Side chains at the interface of a minibinder and a DUF3151 protein

The target is a DUF3151 domain-containing protein from Actinomycetes. Its site is a helical surface where hydrophobic side chains lie among polar and charged ones.

Target sequence: MSSDNDLKLSAPKPELGGNLLGPEPTLLPEDGPDEAVSQAFGEGRDLRAIAAEHPTSSLAWAMLADESMLDGDVVAAYAFARVGYHRGLDALRRAGWRGQGPVPADHAPNRGFLQCLVILGRAAEMIGEDDEVARINDFIRDCDPSLVAPAEGGCCGGACCS

Starting binder, 80 residues: MKLSQKAIIKKYVQEGKKIFLENGGKLSAEEVLEELIPKIKEEYKEELRKGIIDEDYAGSILLNFLDILINSYIHKKKNQ

Folding the sequences together gives this model.
Amino acid sequence: MSSDNDLKLSAPKPELGGNLLGPEPTLLPEDGPDEAVSQAFGEGRDLRAIAAEHPTSSLAWAMLADESMLDGDVVAAYAFARVGYHRGLDALRRAGWRGQGPVPADHAPNRGFLQCLVILGRAAEMIGEDDEVARINDFIRDCDPSLVAPAEGGCCGGACCS
Amino acid sequence: MKLSQKAIIKKYVQEGKKIFLENGGKLSAEEVLEELIPKIKEEYKEELRKGIIDEDYAGSILLNFLDILINSYIHKKKNQ
């Protein structure tokens, strides 16, 4: 959305004939299922019931995954995040996503999917699925670089960093 | 018997809902969390001191759940 294309910066000359912009950002629709999920949650509804009623909502699965992580049930968190991730991929493809390009976090309807992706990476790391962690971190970076934590992924949880 | 951070978060999401509604629906999620923190620290002082509760991660989830709850109320009000 906003950019720091300040004209006082040294502006490079455009290359002749070859200014290919990257893929357009994908923005999930405002009228998706996440609003109903948020309403049901605000009414005090149980998250498993909410997810059963709105199984296409990545937000619902992200919330279940977060709860599972709080209980230390990493495998359940992995499973819930994986479900929400795939539901989000289906929604992105319906919105025009072709397997690449930004999925900006500042667009509220995208956040359920991005949360699933972040939780999935964390769960994969905790179970030691290193190739999956690398793939997910690359995908998060492609979606929205602001979600990539600085220098965090290379350390275990404490001893290496202190 | 065993402390559940999920149960603590669920409890304080509900307490946060009460605070939000009692203040006329005008508080942000951050403001609600600020009111909850002293209550949580009083109730779980020893568990926090011992590191049994993952304060940073549990706090981030509590804030996120409060934000979802508060935004649902704001959107419901707009649709009335």
């Amino acid at each position: 959305m906003s950019s720091d294309n300040d004209l006082k910066l040294s502006a490079p000359k455009p290359e002749l004939g070859g200014n290919l912009l990257g893929p357009e950002p994908t923005l999930l629709p405002e009228d998706g299922p996440d609003e109903a999920v948020s309403q049901a949650f605000g009414e005090g509804r149980d998250l498993r019931a909410i997810a059963a009623e709105h199984p296409t909502s990545s937000l619902a699965w992200a919330m279940l995954a977060d709860e599972s992580m709080l209980d230390g049930d990493v495998v359940a968190a992995y499973a819930f995040a994986r479900v929400g991730y795939h539901r989000g991929l289906d929604a992105l493809r319906r919105a025009g996503w072709r397997g690449q390009g930004p999925v900006p976090a500042d667009h509220a309807p995208n956040r359920g999917f991005l949360q699933c992706l972040v939780i999935l990476g964390r769960a994969a790391e905790m179970i030691g699925e290193d190739d999956e962690v690398a793939r997910i971190n690359d995908f998060i970076r492609d979606c929205d670089p602001s979600l990539v934590a600085p220098a965090e992924g290379g350390c275990c949880g404490g001893a290496c960093c202190s | 018997m065993k402390l559940s951070q999920k149960a603590i978060i669920k409890k304080y999401v509900q307490e946060g809902k009460k605070i939000f509604l009692e203040n006329g629906g005008k508080l942000s999620a951050e403001e609600v969390l600020e009111e909850l923190i002293p209550k949580i620290k009083e109730e779980y002082k020893e568990e926090l001191r011992k590191g049994i509760i993952d304060e940073d991660y549990a706090g981030s989830i509590l804030l996120n759940f409060l934000d979802i709850l508060i935004n649902s109320y704001i959107h419901k009000k707009k649709n009335q």

Every structure and binding outcome here is a computational estimate, with no measurement behind it. The binder initially meets the target through helices 1 and 4. Each mutant is made from, and compared with, the best design so far, called the parent, which stays until a superior mutant replaces it.

Q: Binder Tyr57, on helix 4, hydrogen-bonds to target Asp66 and rests against Met69 and Arg122. What does Tyr57→Arg do?

A: The mutant is inferior by the score. Arginine touches target Met69 and Leu70 but gives up the hydrogen bond and brings its positive charge near Arg122, which probably repels it.

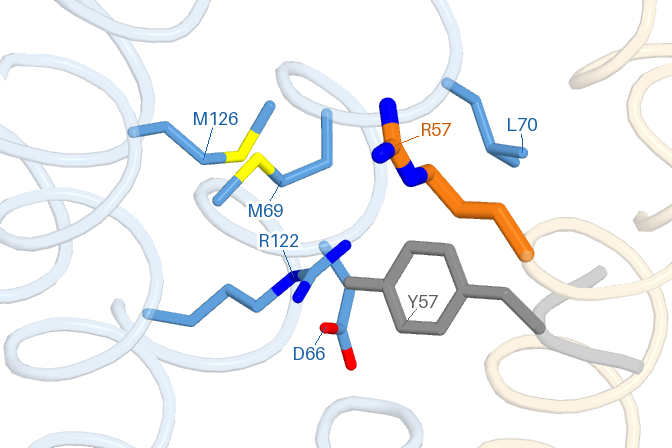
Tyr57→Arg, with the old side chain gray, the new one orange, and target residues including Asp66 and Arg122 blue. Throughout, dashed lines are the polar contacts of just the one model drawn; the description keeps to bonds found in a majority of the models.

Q: Binder Leu69, also on helix 4, lies against target Phe41 and Gly42. How does Tyr57→Gln/Leu69→Met fare?

A: It scores about level with the parent. The pose shifts, with Gln57 meeting target Met69 and Leu70 while the new methionine only grazes Phe41 and Gly42. Neutral glutamine may avoid the repulsion that arginine meets.

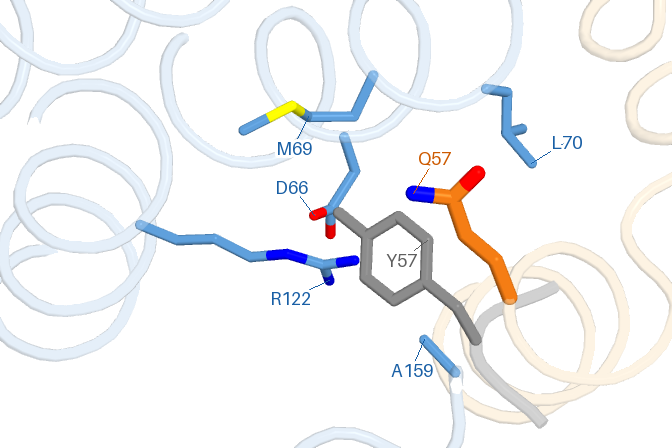
Tyr57→Gln beside target Asp66, Met69, Leu70 and Arg122.

Q: What about Leu69→Arg, at that same contact with target Phe41 and Gly42?

A: This is far inferior by the score. Arginine hydrogen-bonds to the target's Gly42 backbone but leaves Phe41, and binder Lys17 loses its own bond to Gly42. A charge seems a poor replacement for hydrophobic cover here.

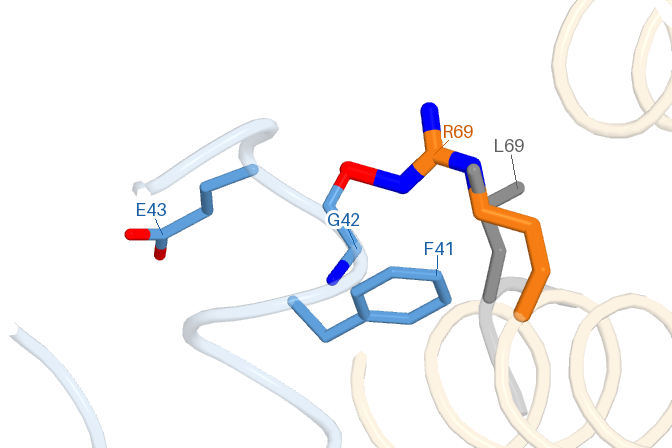
Leu69→Arg with target Phe41, Gly42 and Glu43.

Q: Binder Ile52 sits in a loop, making no lasting target contact. Does Ile52→Gly matter?

A: Yes, it is superior by the score and becomes the parent. Glycine brushes target Met69, Leu70 and Gly72. Binder Ile53 now reaches target Met69, and binder Asn79 hydrogen-bonds to target Glu35. Glycine's backbone freedom may let the loop settle closer.

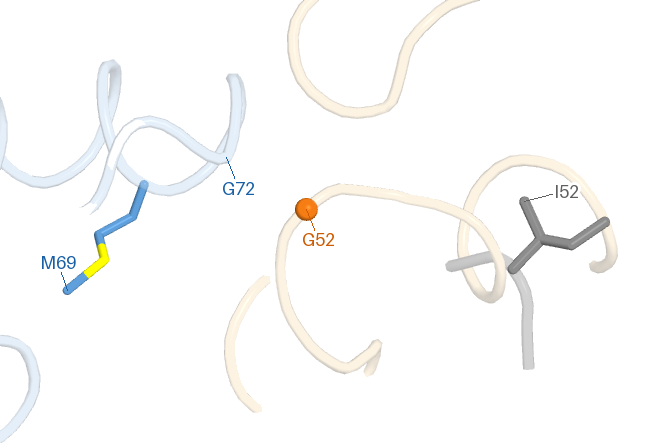
Ile52→Gly near target Met69 and Gly72, with the old binder laid onto the new pose.

Q: Late in helix 4, binder His75 leans on target Glu35, and binder Lys76 skims target Gln39. What follows from His75→Phe/Lys76→Asn?

A: The score hardly moves. Phenylalanine spreads across target Glu35, Ser38 and Gln39, while asparagine stays marginal. Losses elsewhere, including binder Leu69's contact with target Phe41, may offset any gain.

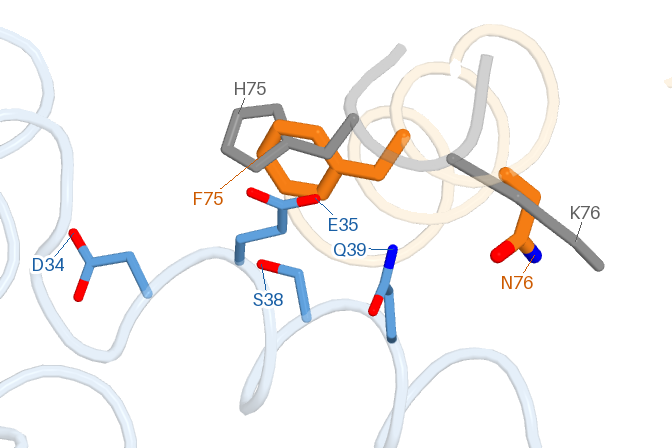
His75→Phe/Lys76→Asn with target Glu35, Ser38 and Gln39.

Q: In the middle of helix 4, binder Ile61 contacts target Asp66 and Leu70, and binder Phe65 covers target Phe41, Met63 and Asp66. What happens with Ile61→Phe/Phe65→Ile?

A: By the score, the swap is far inferior. No reliable pose emerges, so contacts cannot explain it. Both positions remain hydrophobic, suggesting that shape matters at one or both.

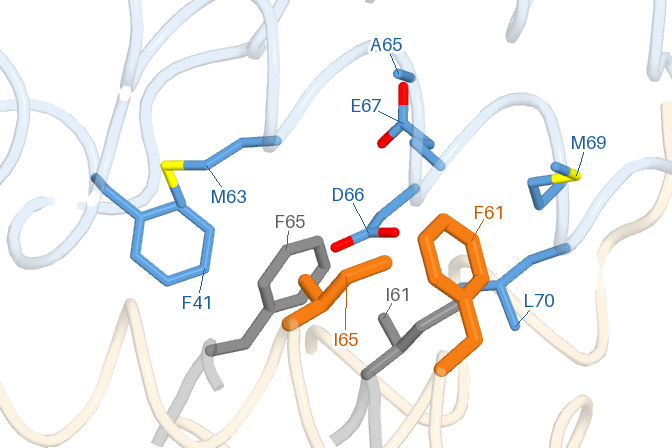
Ile61→Phe/Phe65→Ile laid onto the parent's pose, by target Phe41, Met63, Asp66 and Leu70.

Q: Back beside target Glu35, what does His75→Phe do alone?

A: It is comparable to the parent. The ring touches target Glu35 and Ser38, so this edge apparently accepts either side chain.

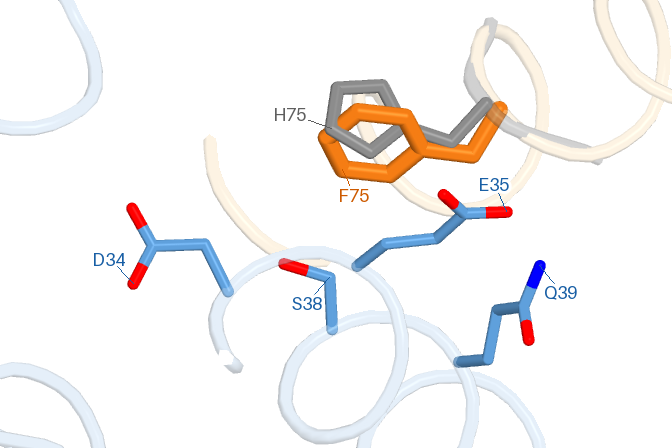
His75→Phe near target Glu35 and Ser38.

Q: On helix 4, binder Ala58 just reaches target Leu70, and binder Ser72 sits against target Ser38. Where does Ala58→Met/Ser72→Thr land?

A: It comes out inferior by the score. Methionine remains peripheral, while threonine hydrogen-bonds to the target's Ser38 backbone and touches Gln39. Binder Leu69 and His75 lose their packing against target Phe41 and Glu35, respectively. Added bulk may unseat the helix, though neither substitution is tested alone.

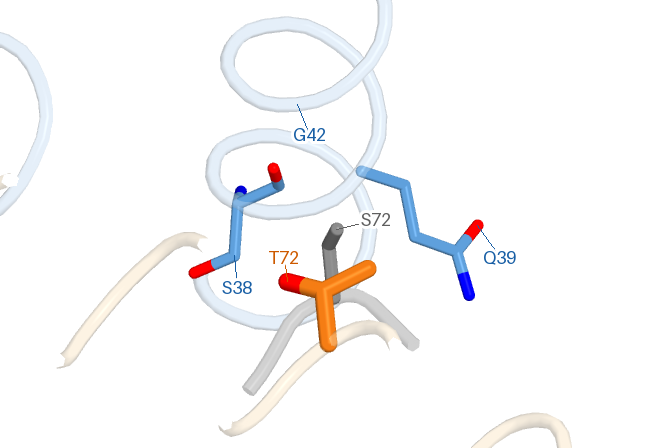
Ser72→Thr with target Ser38, Gln39 and Gly42.

Q: Binder Lys6, on helix 1, touches target Glu67 and Leu70 and forms a salt bridge with Asp71. What of Lys6→Ile/Phe65→Tyr, which also alters the ring over target Phe41, Met63 and Asp66?

A: The pair is far inferior by the score. Isoleucine loses the salt bridge and tyrosine retains only target Phe41, although polar contacts appear elsewhere. The missing charge, a hydroxyl in hydrophobic surroundings, or both could be responsible.

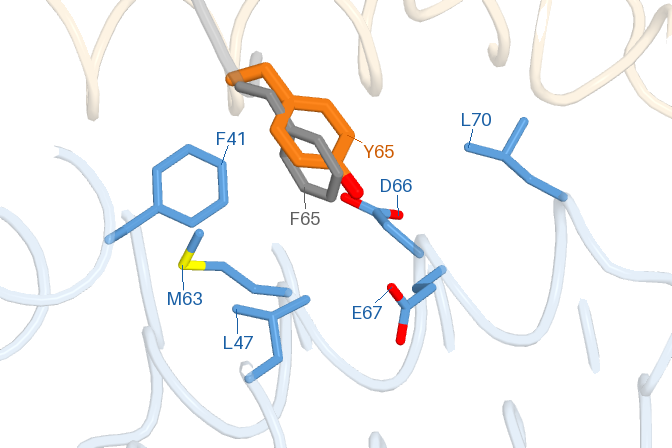
Phe65→Tyr among target Phe41, Leu47, Met63 and Asp66.

Q: Binder Ile68, on helix 4, nestles against target Ser38, Leu59 and Met63. How does Ile68→Pro compare?

A: It is inferior by the score. Proline keeps target Ser38 and Met63 but loses Leu59, and binder Lys17, Ile53 and Ser72 also shed contacts. Uncovering target Leu59 is a plausible cost, and proline, lacking a backbone NH, can also strain a helix.

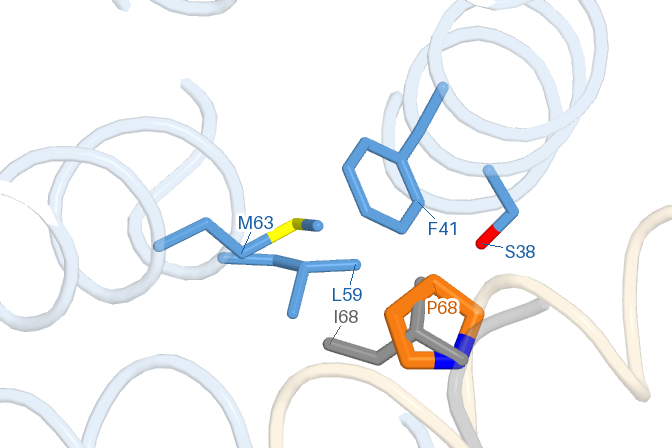
Ile68→Pro with target Ser38, Leu59 and Met63.

Q: Binder Asp56, early in helix 4, has no regular target partner. Does Asp56→Glu make a difference?

A: The score is essentially unchanged. Glutamate keeps the charge and likewise finds no partner.

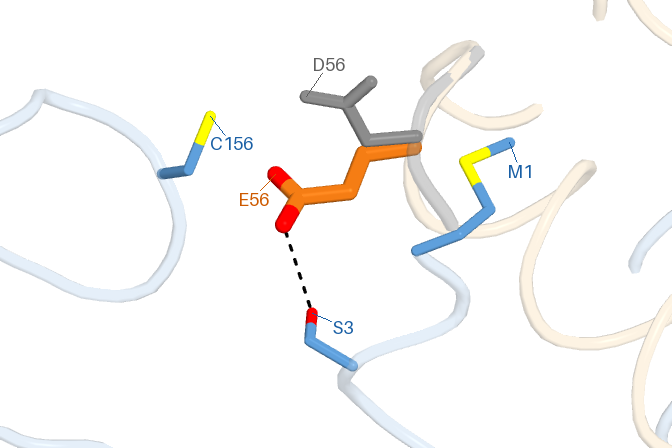
Asp56→Glu with target Met1, Ser3 and Cys156, the old binder laid onto the new pose.

Q: And Lys50→Arg, on binder helix 3, where lysine makes no persistent target contact?

A: Mutant and parent score alike, presumably because arginine also stays off the interface.

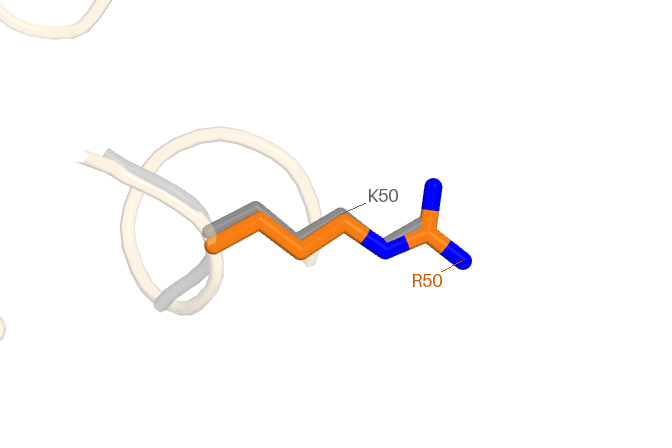
Lys50→Arg, with no target residue near enough to draw.

Q: Binder Val13, on helix 1, touches target Phe41. What comes of Val13→Met/Ile68→Val, which also shortens the side chain over target Ser38, Leu59 and Met63?

A: It roughly ties with the parent. Methionine still meets target Phe41, and valine keeps isoleucine's partners while adding Phe41. Preserved hydrophobic cover probably explains the tolerance.

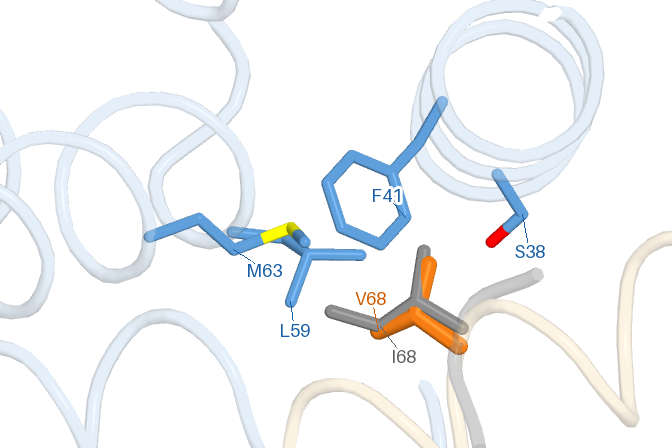
Ile68→Val beside target Ser38, Phe41, Leu59 and Met63.

Q: Binder Asn64, on helix 4, makes only glancing contact with target Asp66 and Gln115, a turn away from binder Ile68. What does Asn64→Ile/Ile68→Pro give?

A: This mutant is superior by the score, and both substitutions join Gly52 in the parent. Ile64 fits against target Leu59, Arg111 and Gln115, and Pro68 against target Ser38, Leu59 and Met63. Binder Glu30 and Asp54 gain salt bridges to target Arg111 and Arg122, respectively, and binder Tyr57 reaches target Val118. Since proline alone is inferior on the same parent, Ile64 makes the difference, probably by supplying hydrophobic surface beside target Leu59. Whether it needs the proline is untested.

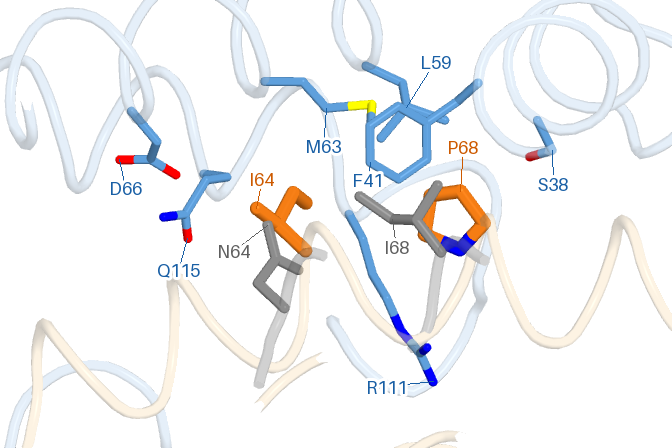
Asn64→Ile/Ile68→Pro with target Leu59, Met63, Arg111 and Gln115.

Q: Binder Glu30, on helix 2, now pairs with target Arg111. What is the effect of Glu30→Gln?

A: The score stays about the same. Glutamine loses the contact, suggesting that this bridge adds little, as is common when water competes for the charges.

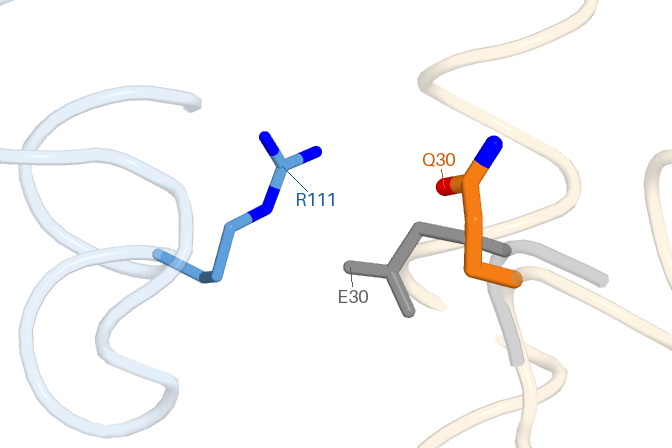
Glu30→Gln near target Arg111.

Q: Binder Tyr57 still bonds to target Asp66 and now lies among Met69, Val118, Ile119 and Arg122. How does Tyr57→Ser do?

A: It proves far inferior by the score. Serine holds none of these contacts, and binder Asp54 loses its bridge to target Arg122. Serine is probably too short, whereas glutamine, tolerated in an earlier pair, still reaches the target.

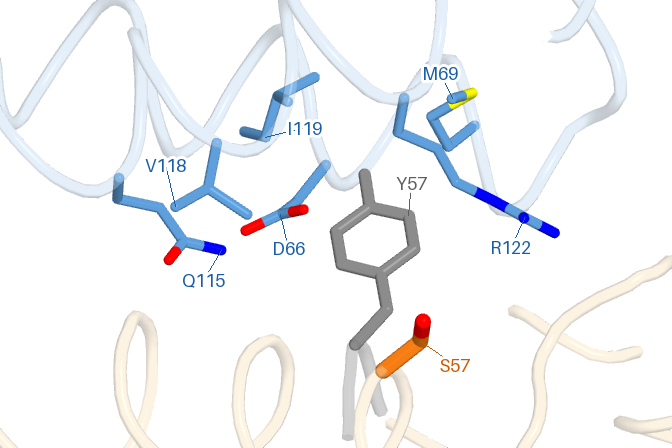
Tyr57→Ser among target Asp66, Met69, Val118, Ile119 and Arg122.

Q: Binder Ile61 covers target Asp66 and Leu70, while binder Ile64 covers target Leu59, Arg111 and Gln115. What about Ile61→Glu/Ile64→Ser?

A: The result is far inferior by the score, and the binder cannot be placed with confidence. Glutamate might repel target Asp66 and serine might expose Leu59, but there are no dependable contacts to check.

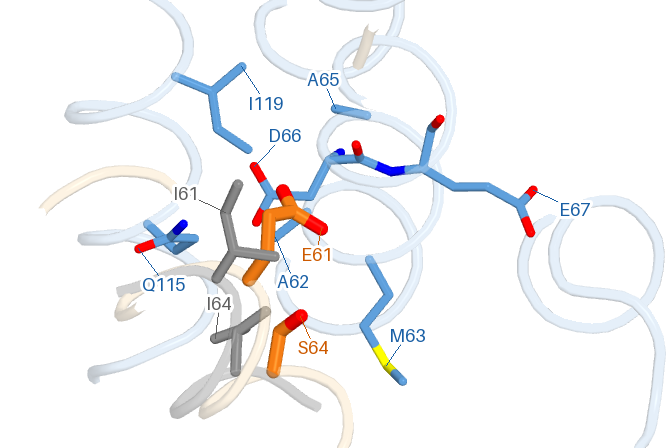
Ile61→Glu/Ile64→Ser laid onto the parent's pose, by target Met63, Asp66 and Gln115.

Q: In this parent, the binder's loop residue Gly52 lightly touches target Met126. What does Gly52→Met bring?

A: By the score it is far inferior. Methionine finds no stable contact, and binder Tyr57 slips off target Ile119. With both isoleucine and methionine trailing glycine, the loop probably benefits from flexibility or lack of bulk.

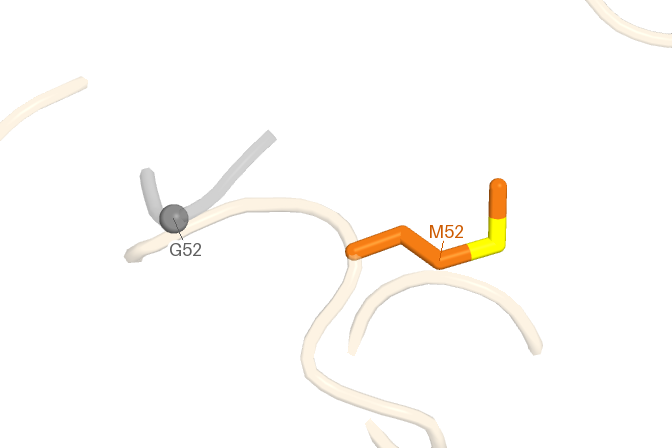
Gly52→Met, with the old binder laid onto the new pose and no target residue near enough to draw.

The best design overall carries Ile52→Gly/Asn64→Ile/Ile68→Pro. It is far superior to the start by the score, and its interface is predicted with confidence.

Final sequence: MKLSQKAIIKKYVQEGKKIFLENGGKLSAEEVLEELIPKIKEEYKEELRKGGIDEDYAGSILLIFLDPLINSYIHKKKNQ

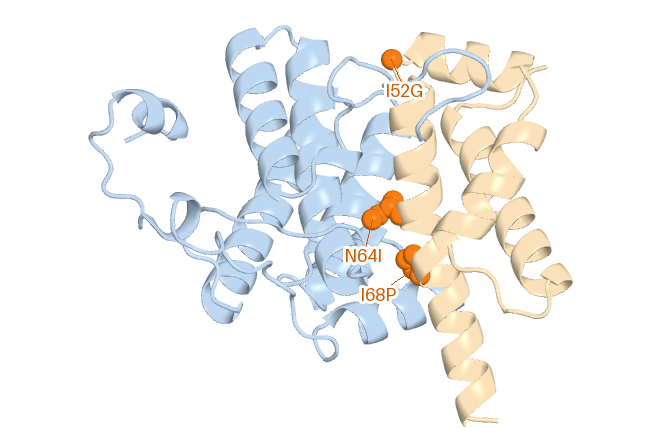
The final complex, with the target pale blue, the binder pale orange and the side chains that differ from the start as orange spheres.

The predictions favor a hydrophobic face on binder helix 4: Ile61 against target Leu70, Ile64 against target Leu59, Phe65 over target Phe41, Leu47 and Met63, and a nonpolar residue at binder position 69 beside target Phe41. Binder position 57 suits a long, uncharged side chain, with tyrosine providing both packing and a hydrogen bond to target Asp66. Glycine is preferred at 52 in the preceding loop. Position 68 accepts compact hydrophobic residues, though proline is favored only alongside Ile64. Binder Lys6 and its bridge to target Asp71 seem worth keeping, while binder positions 30, 50, 56 and 75 tolerate the substitutions tried.

In the binder, the predictions argue against arginine at 57 or 69, serine at 57 and bulk at 52. On the less certain evidence of paired substitutions, they also discourage reshaping the hydrophobic face at 61, 64 and 65 by swapping its side chains or making them polar, and enlarging 58 and 72 together.